# Fitting a minibinder to a MarR-type domain

A leucine sits on a loop of our target, an HTH MarR-type domain-containing protein from Methanobacterium. It shares the binding site with a helix bearing two methionines, and with several arginines and lysines, so a binder meets both oily and charged surfaces.

Target sequence: MFKWKNEELRRELMMNTLDYLSRKRNASIEELADYTGQEYAIIAQLMHDLENKGLIKSETVFNLKNESK

The starting minibinder, 89 residues long: PSEEDLERLRAELEELAAEVERAIAEGASEEEEDRIHDKFKRVLREVLRVGVDDEFSQLIGRVRELPIEDVLVVLEVLLNAVRRERAAL

This is the structural model for those sequences.
Amino acid sequence: MFKWKNEELRRELMMNTLDYLSRKRNASIEELADYTGQEYAIIAQLMHDLENKGLIKSETVFNLKNESK
Amino acid sequence: PSEEDLERLRAELEELAAEVERAIAEGASEEEEDRIHDKFKRVLREVLRVGVDDEFSQLIGRVRELPIEDVLVVLEVLLNAVRRERAAL
């Protein structure tokens, strides 16, 4: 089970990811991890928490190889 | 959204954000938290009505599940969205 060690960091990441999604409309966990400079696992847990709170939705996206978006 | 709607939303969002910041710093009573959640729900409805953001639509029925520290984060995200909409006018 993932426990947040620093509430201030959690809220900072929450702000940064929600603001990013507000501008970009969607992003993968990999994109958000790159954007925030955090490990994939940390962002994945954050996104799970935000989805549970009703702040984001997740969806599966399939793309054609070499498609730039 | 009209300039008048966006200015009204900005003012309402900033006022509530300041109220929430003070409540966090001083420690809110249950009554103060209830008032904040009520105001947040009203402001969120207005944001959706004006059409600034539709990503928080599922939050309307669940606002009380957010601790006020998280309400502040959402208010700041919404303020940024309002400012972007104004800049696009």
């Amino acid at each position: 089970m993932f426990k947040w060690k620093n509430e201030e960091l959690r809220r900072e990441l929450m702000m940064n990811t929600l603001d990013y999604l507000s501008r970009k409309r969607n992003a993968s966990i990999e994109e958000l991890a790159d954007y925030t400079g955090q490990e994939y696992a940390i962002i994945a847990q954050l996104m799970h928490d935000l989805e549970n709170k009703g702040l984001i939705k997740s969806e599966t996206v399939f793309n054609l190889k070499n498609e730039s978006k | 959204p009209s300039e008048e709607d966006l200015e009204r939303l900005r003012a309402e969002l900033e006022e509530l954000a300041a109220e929430v910041e003070r409540a966090i710093a001083e420690g809110a009573s249950e009554e103060e938290e209830d008032r904040i959640h009520d105001k947040f729900k009203r402001v969120l409805r207005e944001v959706l009505r004006v059409g600034v953001d539709d990503e928080f639509s599922q939050l309307i029925g669940r606002v009380r599940e957010l601790p006020i520290e998280d309400v502040l984060v959402v208010l700041e995200v919404l303020l940024n969205a309002v400012r972007r909409e104004r800049a696009a006018l």

Every structure and binding outcome here is computed, and none is measured. Each trial mutates the best design so far, and its mutations carry forward only if predicted binding improves. Residues belong to the binder unless marked as the target's.

## 1. D70I and V74M

On helix 3, D70 forms salt bridges with target R10 and K53 and rests against M14, while V74 grazes target M14 and L55. Is predicted binding stronger or weaker with D70I and V74M?

Result: Much weaker.

No reliable bound arrangement emerges. Losing the salt bridges is a plausible cause, but this pair cannot isolate it.

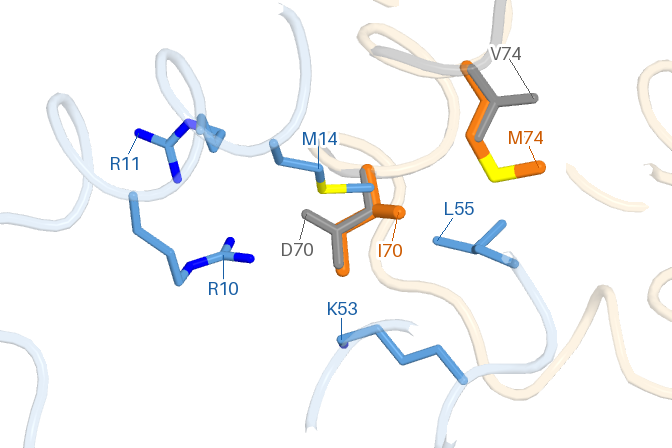
D70I and V74M laid onto the earlier pose, with old side chains gray, new ones orange, and target R10, R11, M14, K53 and L55 blue. Here and below, any dashes link polar atoms that lie close in one sampled model; the discussion ignores those that don't recur across predictions.

## 2. V74I

V74 only brushes target M14 and L55. Would I regret ordering the slightly bulkier V74I?

Result: Probably; predicted binding gets worse.

Isoleucine settles against target L55, so the contacts don't explain the loss.

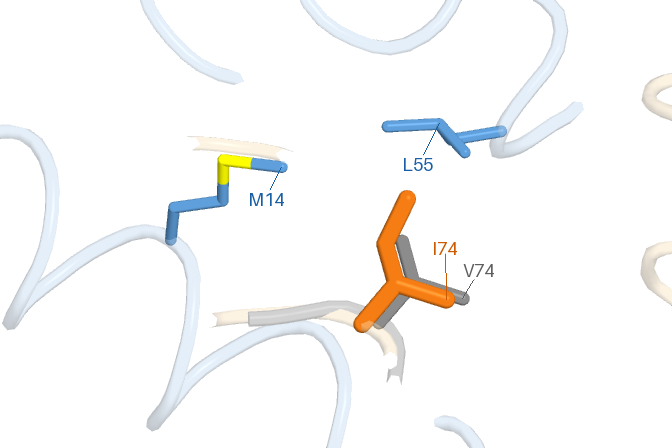
V74I beside target M14 and L55.

## 3. D53A, L66I, V73T and N80R

D53 grazes target S22, L66 leans on target K53 and L55, V73 covers target M14 and M15, and N80 hydrogen-bonds to target D19. Do these four mutations help or harm modelled binding?

Result: They harm it badly.

The binder's placement becomes uncertain. A polar threonine against the methionines may contribute.

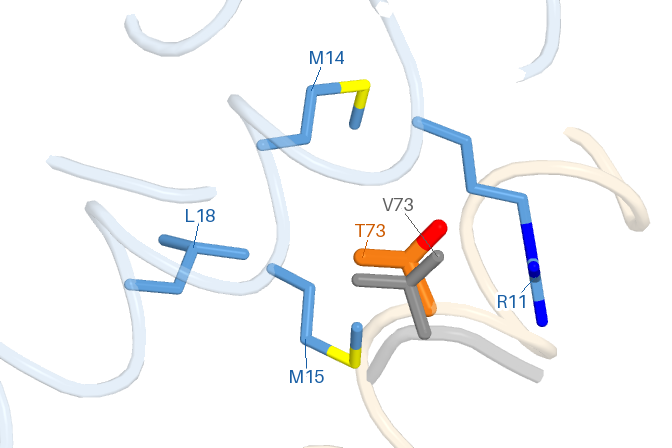
V73T among target R11, M14, M15 and L18.

## 4. P67Y

P67, in the loop before helix 3, hardly reaches target K53. Which way does predicted affinity move with P67Y?

Result: Sharply downward.

Tyrosine also just skims target K53, while Q58 loses contact with target K57 and L66 with target K53. Proline's rigid ring probably helps shape this loop.

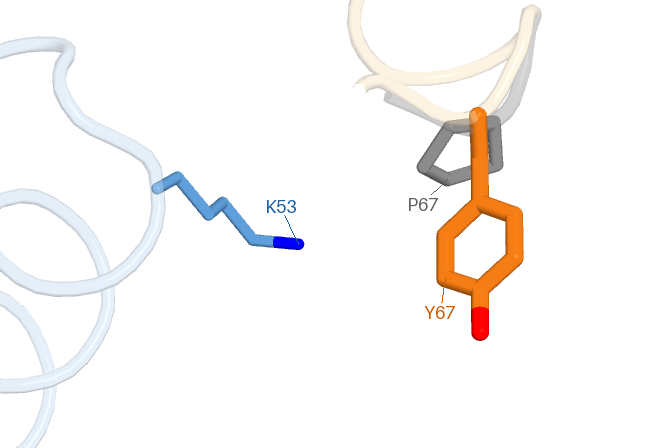
P67Y near target K53.

## 5. D70Q

D70 pairs with target R10 and K53. Is the design expected to bind better with D70Q, polar but uncharged?

Result: No, far worse.

The model finds no convincing complex, suggesting that these basic neighbours need a negative charge.

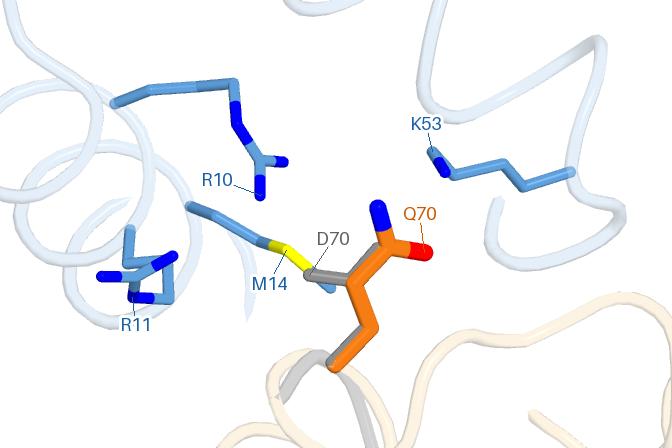
D70Q laid onto the earlier pose, with target R10, R11, M14 and K53.

## 6. D70I

Besides making salt bridges, D70 lies against target M14. Is computed binding stronger or weaker with the hydrophobic D70I alone?

Result: Much weaker.

Again the placement is unreliable, this time without V74M. Both neutral replacements fail, which points to the charge.

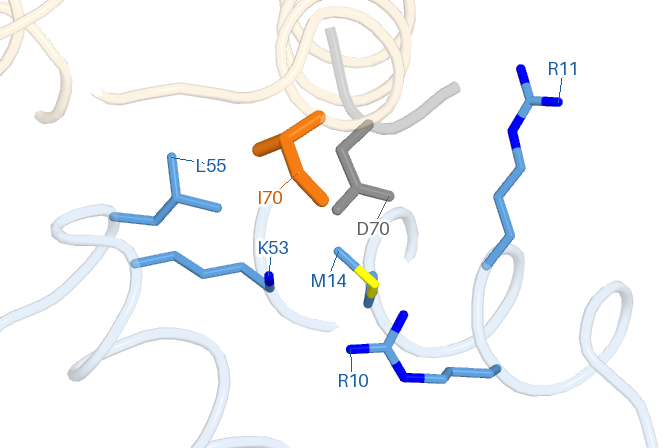
D70I with target R10, R11, M14, K53 and L55.

## 7. N80S

N80, on helix 3, hydrogen-bonds to target D19. Would I regret shortening it with N80S?

Result: Probably; modelled binding declines.

Serine keeps the hydrogen bond, but E55 loses its salt bridge to target R25. Perhaps the shorter side chain shifts how the binder sits.

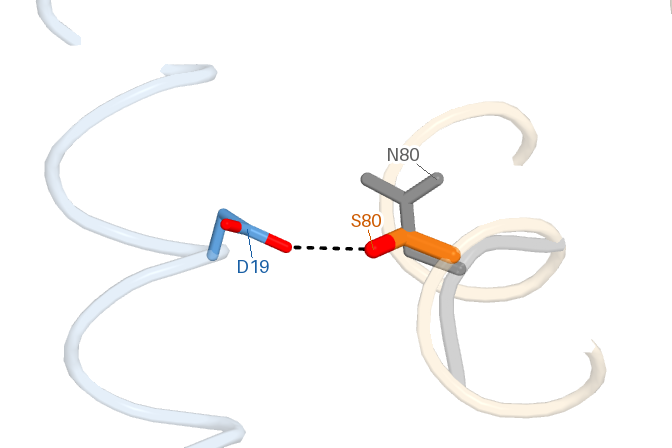
N80S beside target D19.

## 8. V77W

V77, on helix 3, nestles against target L18 and D19. Does V77W help or harm predicted binding?

Result: It harms it greatly.

No dependable complex is predicted. Tryptophan is probably too large to fit between the two helices.

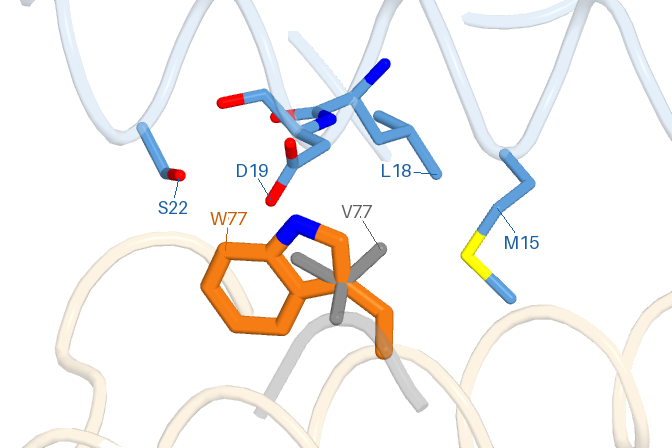
V77W among target M15, L18, D19 and S22.

## 9. F56Y

F56, in the binder's long loop, rests on target L55. Where does computed affinity go when F56Y adds a hydroxyl?

Result: Upward, and F56Y carries forward.

The ring stays on target L55, while Q58 loses contact with target K57. These contacts don't explain the gain, though a polar tip may suit a partly exposed position.

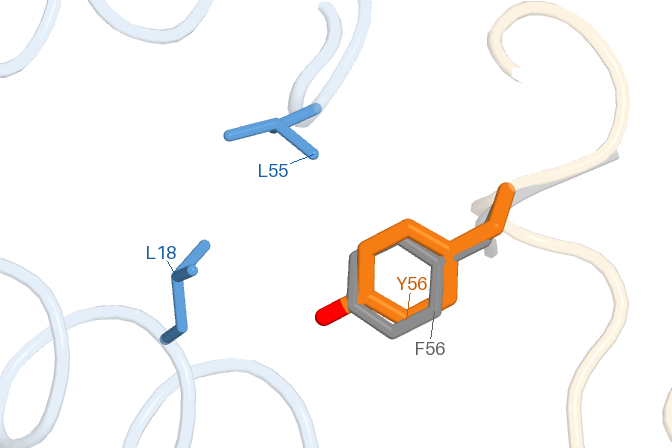
F56Y with target L18 and L55.

## 10. E55Q and R86L

Loop residue E55 now only skims target R25, G54 and L55, and R86 on helix 3 has no lasting target contact. Is binding predicted to be better with E55Q and R86L?

Result: Yes, better. Both mutations join the best design so far.

Q55 lightly touches target L18, L21, S22, G54 and L55, and L86 stays off the interface. A neutral amide may suit that leucine-rich patch better than an acid, but neither mutation is tested alone.

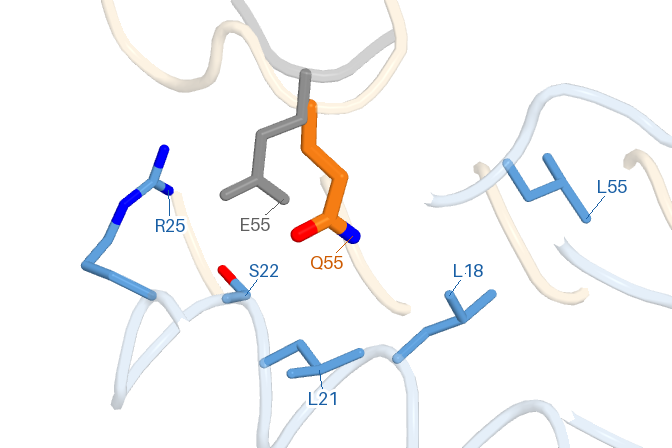
E55Q among target L18, L21, S22, R25 and L55.

## 11. E3R and E76Q

E3 on helix 1 is off the interface, and E76 on helix 3 lies against target M15. Do E3R and E76Q make predicted binding stronger or weaker?

Result: Neither; about equal, so they are not kept.

Q76 also rests on target M15, a contact that apparently needs no charge.

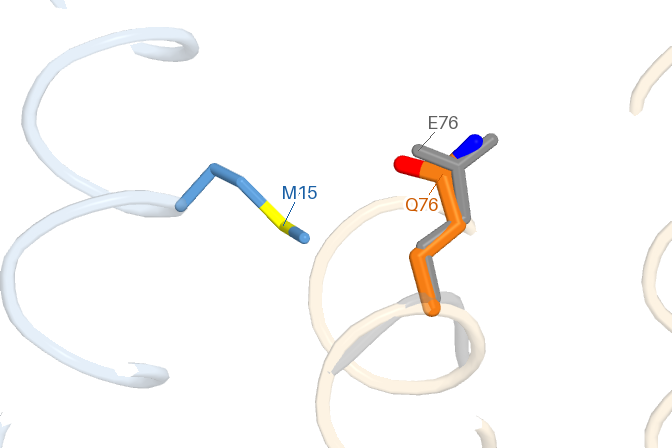
E76Q beside target M15.

## 12. E15R, V50I, Q55M and Y56F

E15 and V50, on helices 1 and 2, lack stable target contacts. Q55 skims the target's leucine patch, and Y56 rests on target L55. Would I regret ordering these four mutations?

Result: Probably; computed binding gets worse.

M55 presses against target L18, L21 and S22, and F56 against target L18 and L55, yet the extra hydrophobic contact brings no net benefit. Undoing F56Y may account for some of the loss.

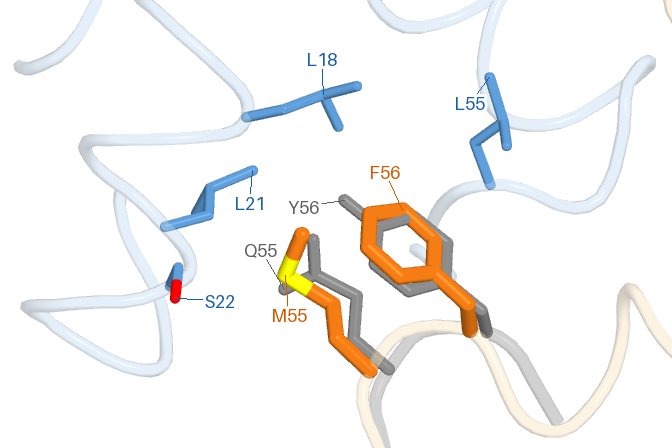
Q55M and Y56F with target L18, L21, S22 and L55.

## 13. S57E, Q58N, L59A and R62K

In the current loop, S57 grazes target K57 and Q58 again leans on it. L59 meets target L55, while R62 hydrogen-bonds to the target's N52 backbone and lies along its K53. Do these mutations help or harm predicted binding?

Result: They help, and all four are kept.

E57 forms a salt bridge with target K57. N58 and A59 settle on target G54, with A59 making a backbone-to-backbone hydrogen bond to it. K62 preserves the arginine's contacts, and V74 closes onto target L55. The charge pair and a closer backbone approach may both help, but the credit belongs to the group.

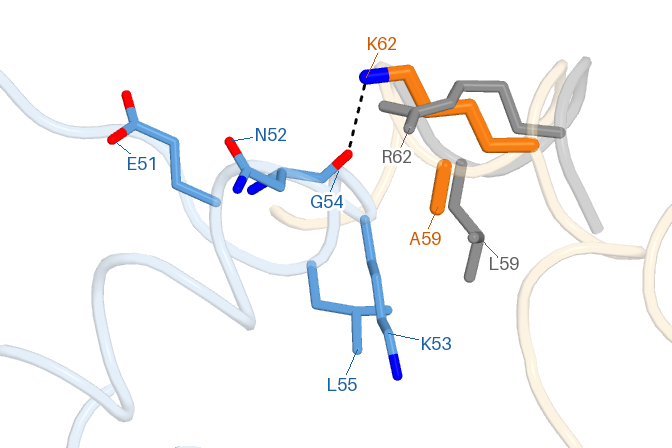
R62K and L59A with target E51, N52, K53, G54 and L55.

## 14. D53E, E65V, P67D and V73A

D53 now pairs with target R25. E65 brushes target N52 and K53, P67 brushes that same lysine, and V73 sits against target R11, M14 and M15. Which way does modelled affinity move with these mutations?

Result: Steeply downward.

The binder cannot be placed with confidence. Losing the proline and shrinking V73 are both plausible causes.

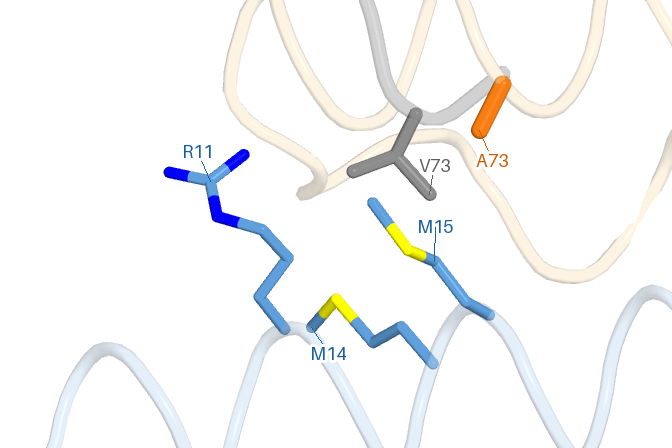
V73A with target R11, M14 and M15.

## 15. E57D, A59L, P67A and E69Q

E57 pairs with target K57, A59 bonds to target G54, P67 skims target K53, and E69 on helix 3 leans on target R11. Is this variant expected to bind better?

Result: No, worse.

The salt bridge and backbone bond survive, Q69 still meets target R11, and L59 reaches target L55. However, V74 loses its packing on that leucine, and A67 makes no stable contact. A bulkier or looser loop may seat less well.

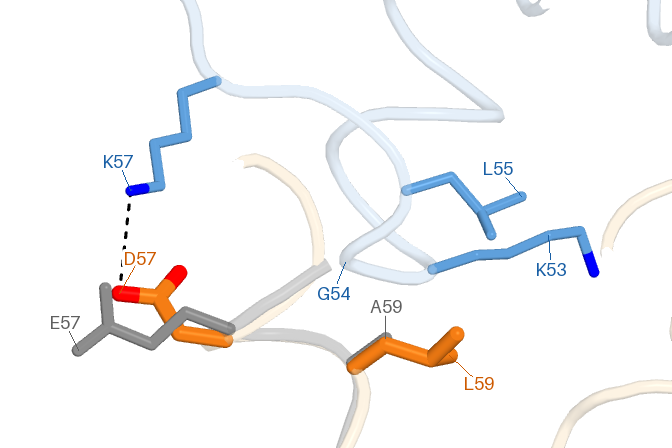
A59L and E57D with target K53, G54, L55 and K57.

## 16. Q55L, E57K, P67E and A81V

Q55 now hydrogen-bonds to the backbone of target L55, and E57 pairs with target K57. P67 grazes target K53, and A81 on helix 3 grazes target S22. Is predicted binding stronger or weaker with these mutations?

Result: Weaker.

The new leucine loses the hydrogen bond, positions 57 and 67 disengage, and V81 still only brushes target S22. D70 also loses its bridge to target K53. Repulsion between the new lysine and target K57 may contribute.

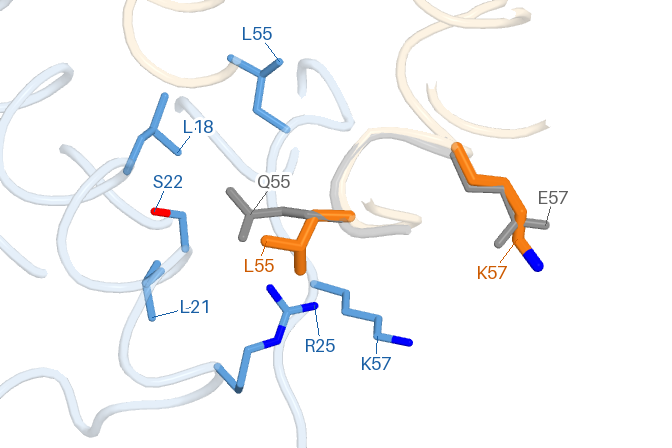
Q55L and E57K with target L18, L21, S22, R25, L55 and K57.

## 17. Y56W, A59E, E69D and A81M

Y56 rests on target L55, A59 bonds to target G54, E69 meets target R11, and A81 skims target S22. Would I regret ordering this set?

Result: Probably; predicted binding gets far worse.

W56 stays on target L55, D69 gains a salt bridge to target R11, and M81 presses on target S22. But E59 touches target G54 without the backbone bond, and the loop also loses the E57 salt bridge, the N58 packing and the K62 hydrogen bond. Larger side chains may pry it away.

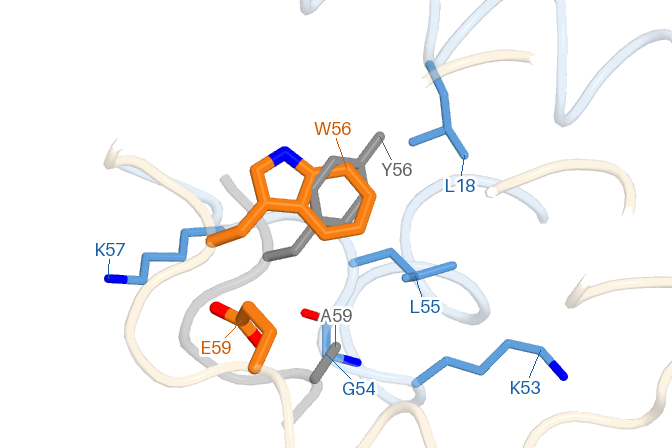
A59E and Y56W with target L18, K53, G54, L55 and K57.

## 18. E57D, E69Q, V73R and R84V

E57 pairs with target K57, E69 and V73 meet target R11, and V73 also covers the target's methionines. R84, on helix 3, bridges to target D19, hydrogen-bonds to target S22 and lies against the like-charged target R23. Do these mutations help or harm computed binding?

Result: They harm it severely.

No trustworthy pose remains. Burying an arginine at 73 or removing the polar contacts of R84 could be responsible.

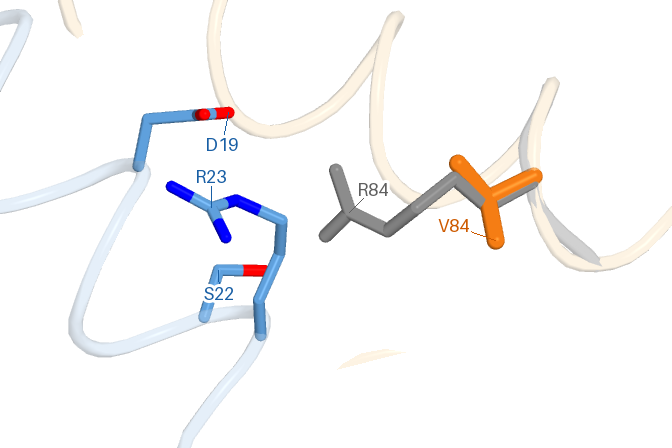
R84V laid onto the earlier pose, with target D19, S22 and R23.

## 19. L13I and E76Q

L13 on helix 1 makes no lasting target contact, and E76 rests on target M15. Where does predicted affinity go with L13I and E76Q?

Result: Nowhere much, so neither is kept.

Q76 again holds the contact with target M15, suggesting that shape matters more than charge here.

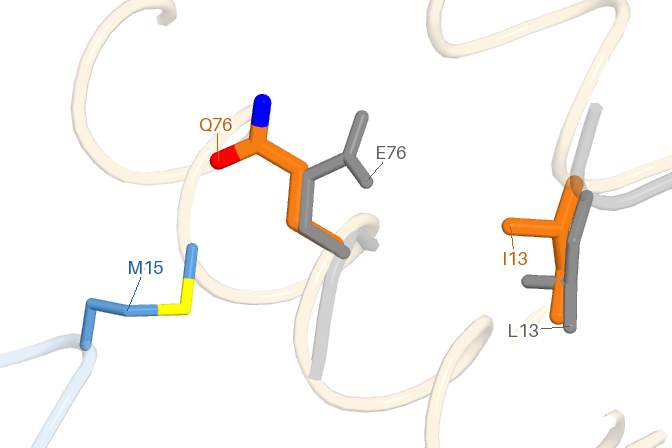
E76Q and L13I, with target M15.

## What this target wants

The best design overall comes from trial 13 and is predicted to bind far better than the start. It carries E55Q, F56Y, S57E, Q58N, L59A, R62K and R86L.

Final sequence: PSEEDLERLRAELEELAAEVERAIAEGASEEEEDRIHDKFKRVLREVLRVGVDDQYENAIGKVRELPIEDVLVVLEVLLNAVRRELAAL

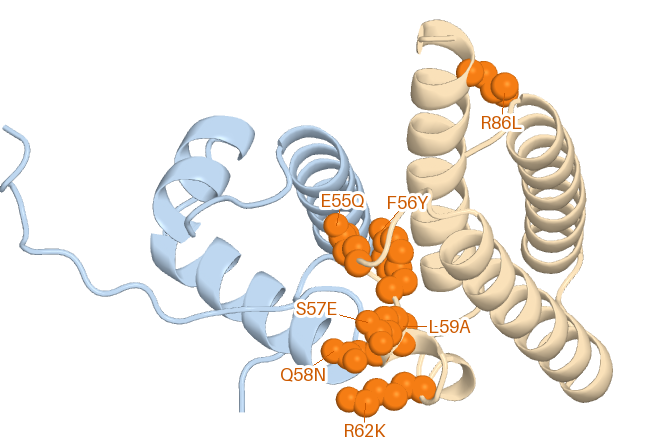
The final complex, target pale blue and binder pale orange, with side chains that differ from the start as orange spheres.

Along helix 3, the predictions favor compact hydrophobic residues flanked by polar anchors. Aspartate at 70 pairs with target R10, R11 and K53. Valines at 73, 74 and 77 fit against target M14, M15, L18 and L55, and N80 and R84 engage target D19. Single mutations support the choices at 70, 74, 77 and 80, whereas the evidence at 73 and 84 comes from groups. Position 76 appears to accept glutamate or glutamine.

In the loop, the predictions favor tyrosine at 56 against target L55, and proline at 67. Grouped mutations also point to a neutral hydrogen-bonding residue at 55, an acid at 57 facing target K57, and a small residue at 59 whose backbone bonds to target G54. In the final model, D53 and D54 pair with target R25, and K62 reaches the backbone of target N52.

The predictions argue against neutralizing 70, enlarging 74 or 77, shortening 80, or replacing the proline. They also caution against adding bulk just to gain contact: several variants pack more against the target at one position and are still expected to bind less well.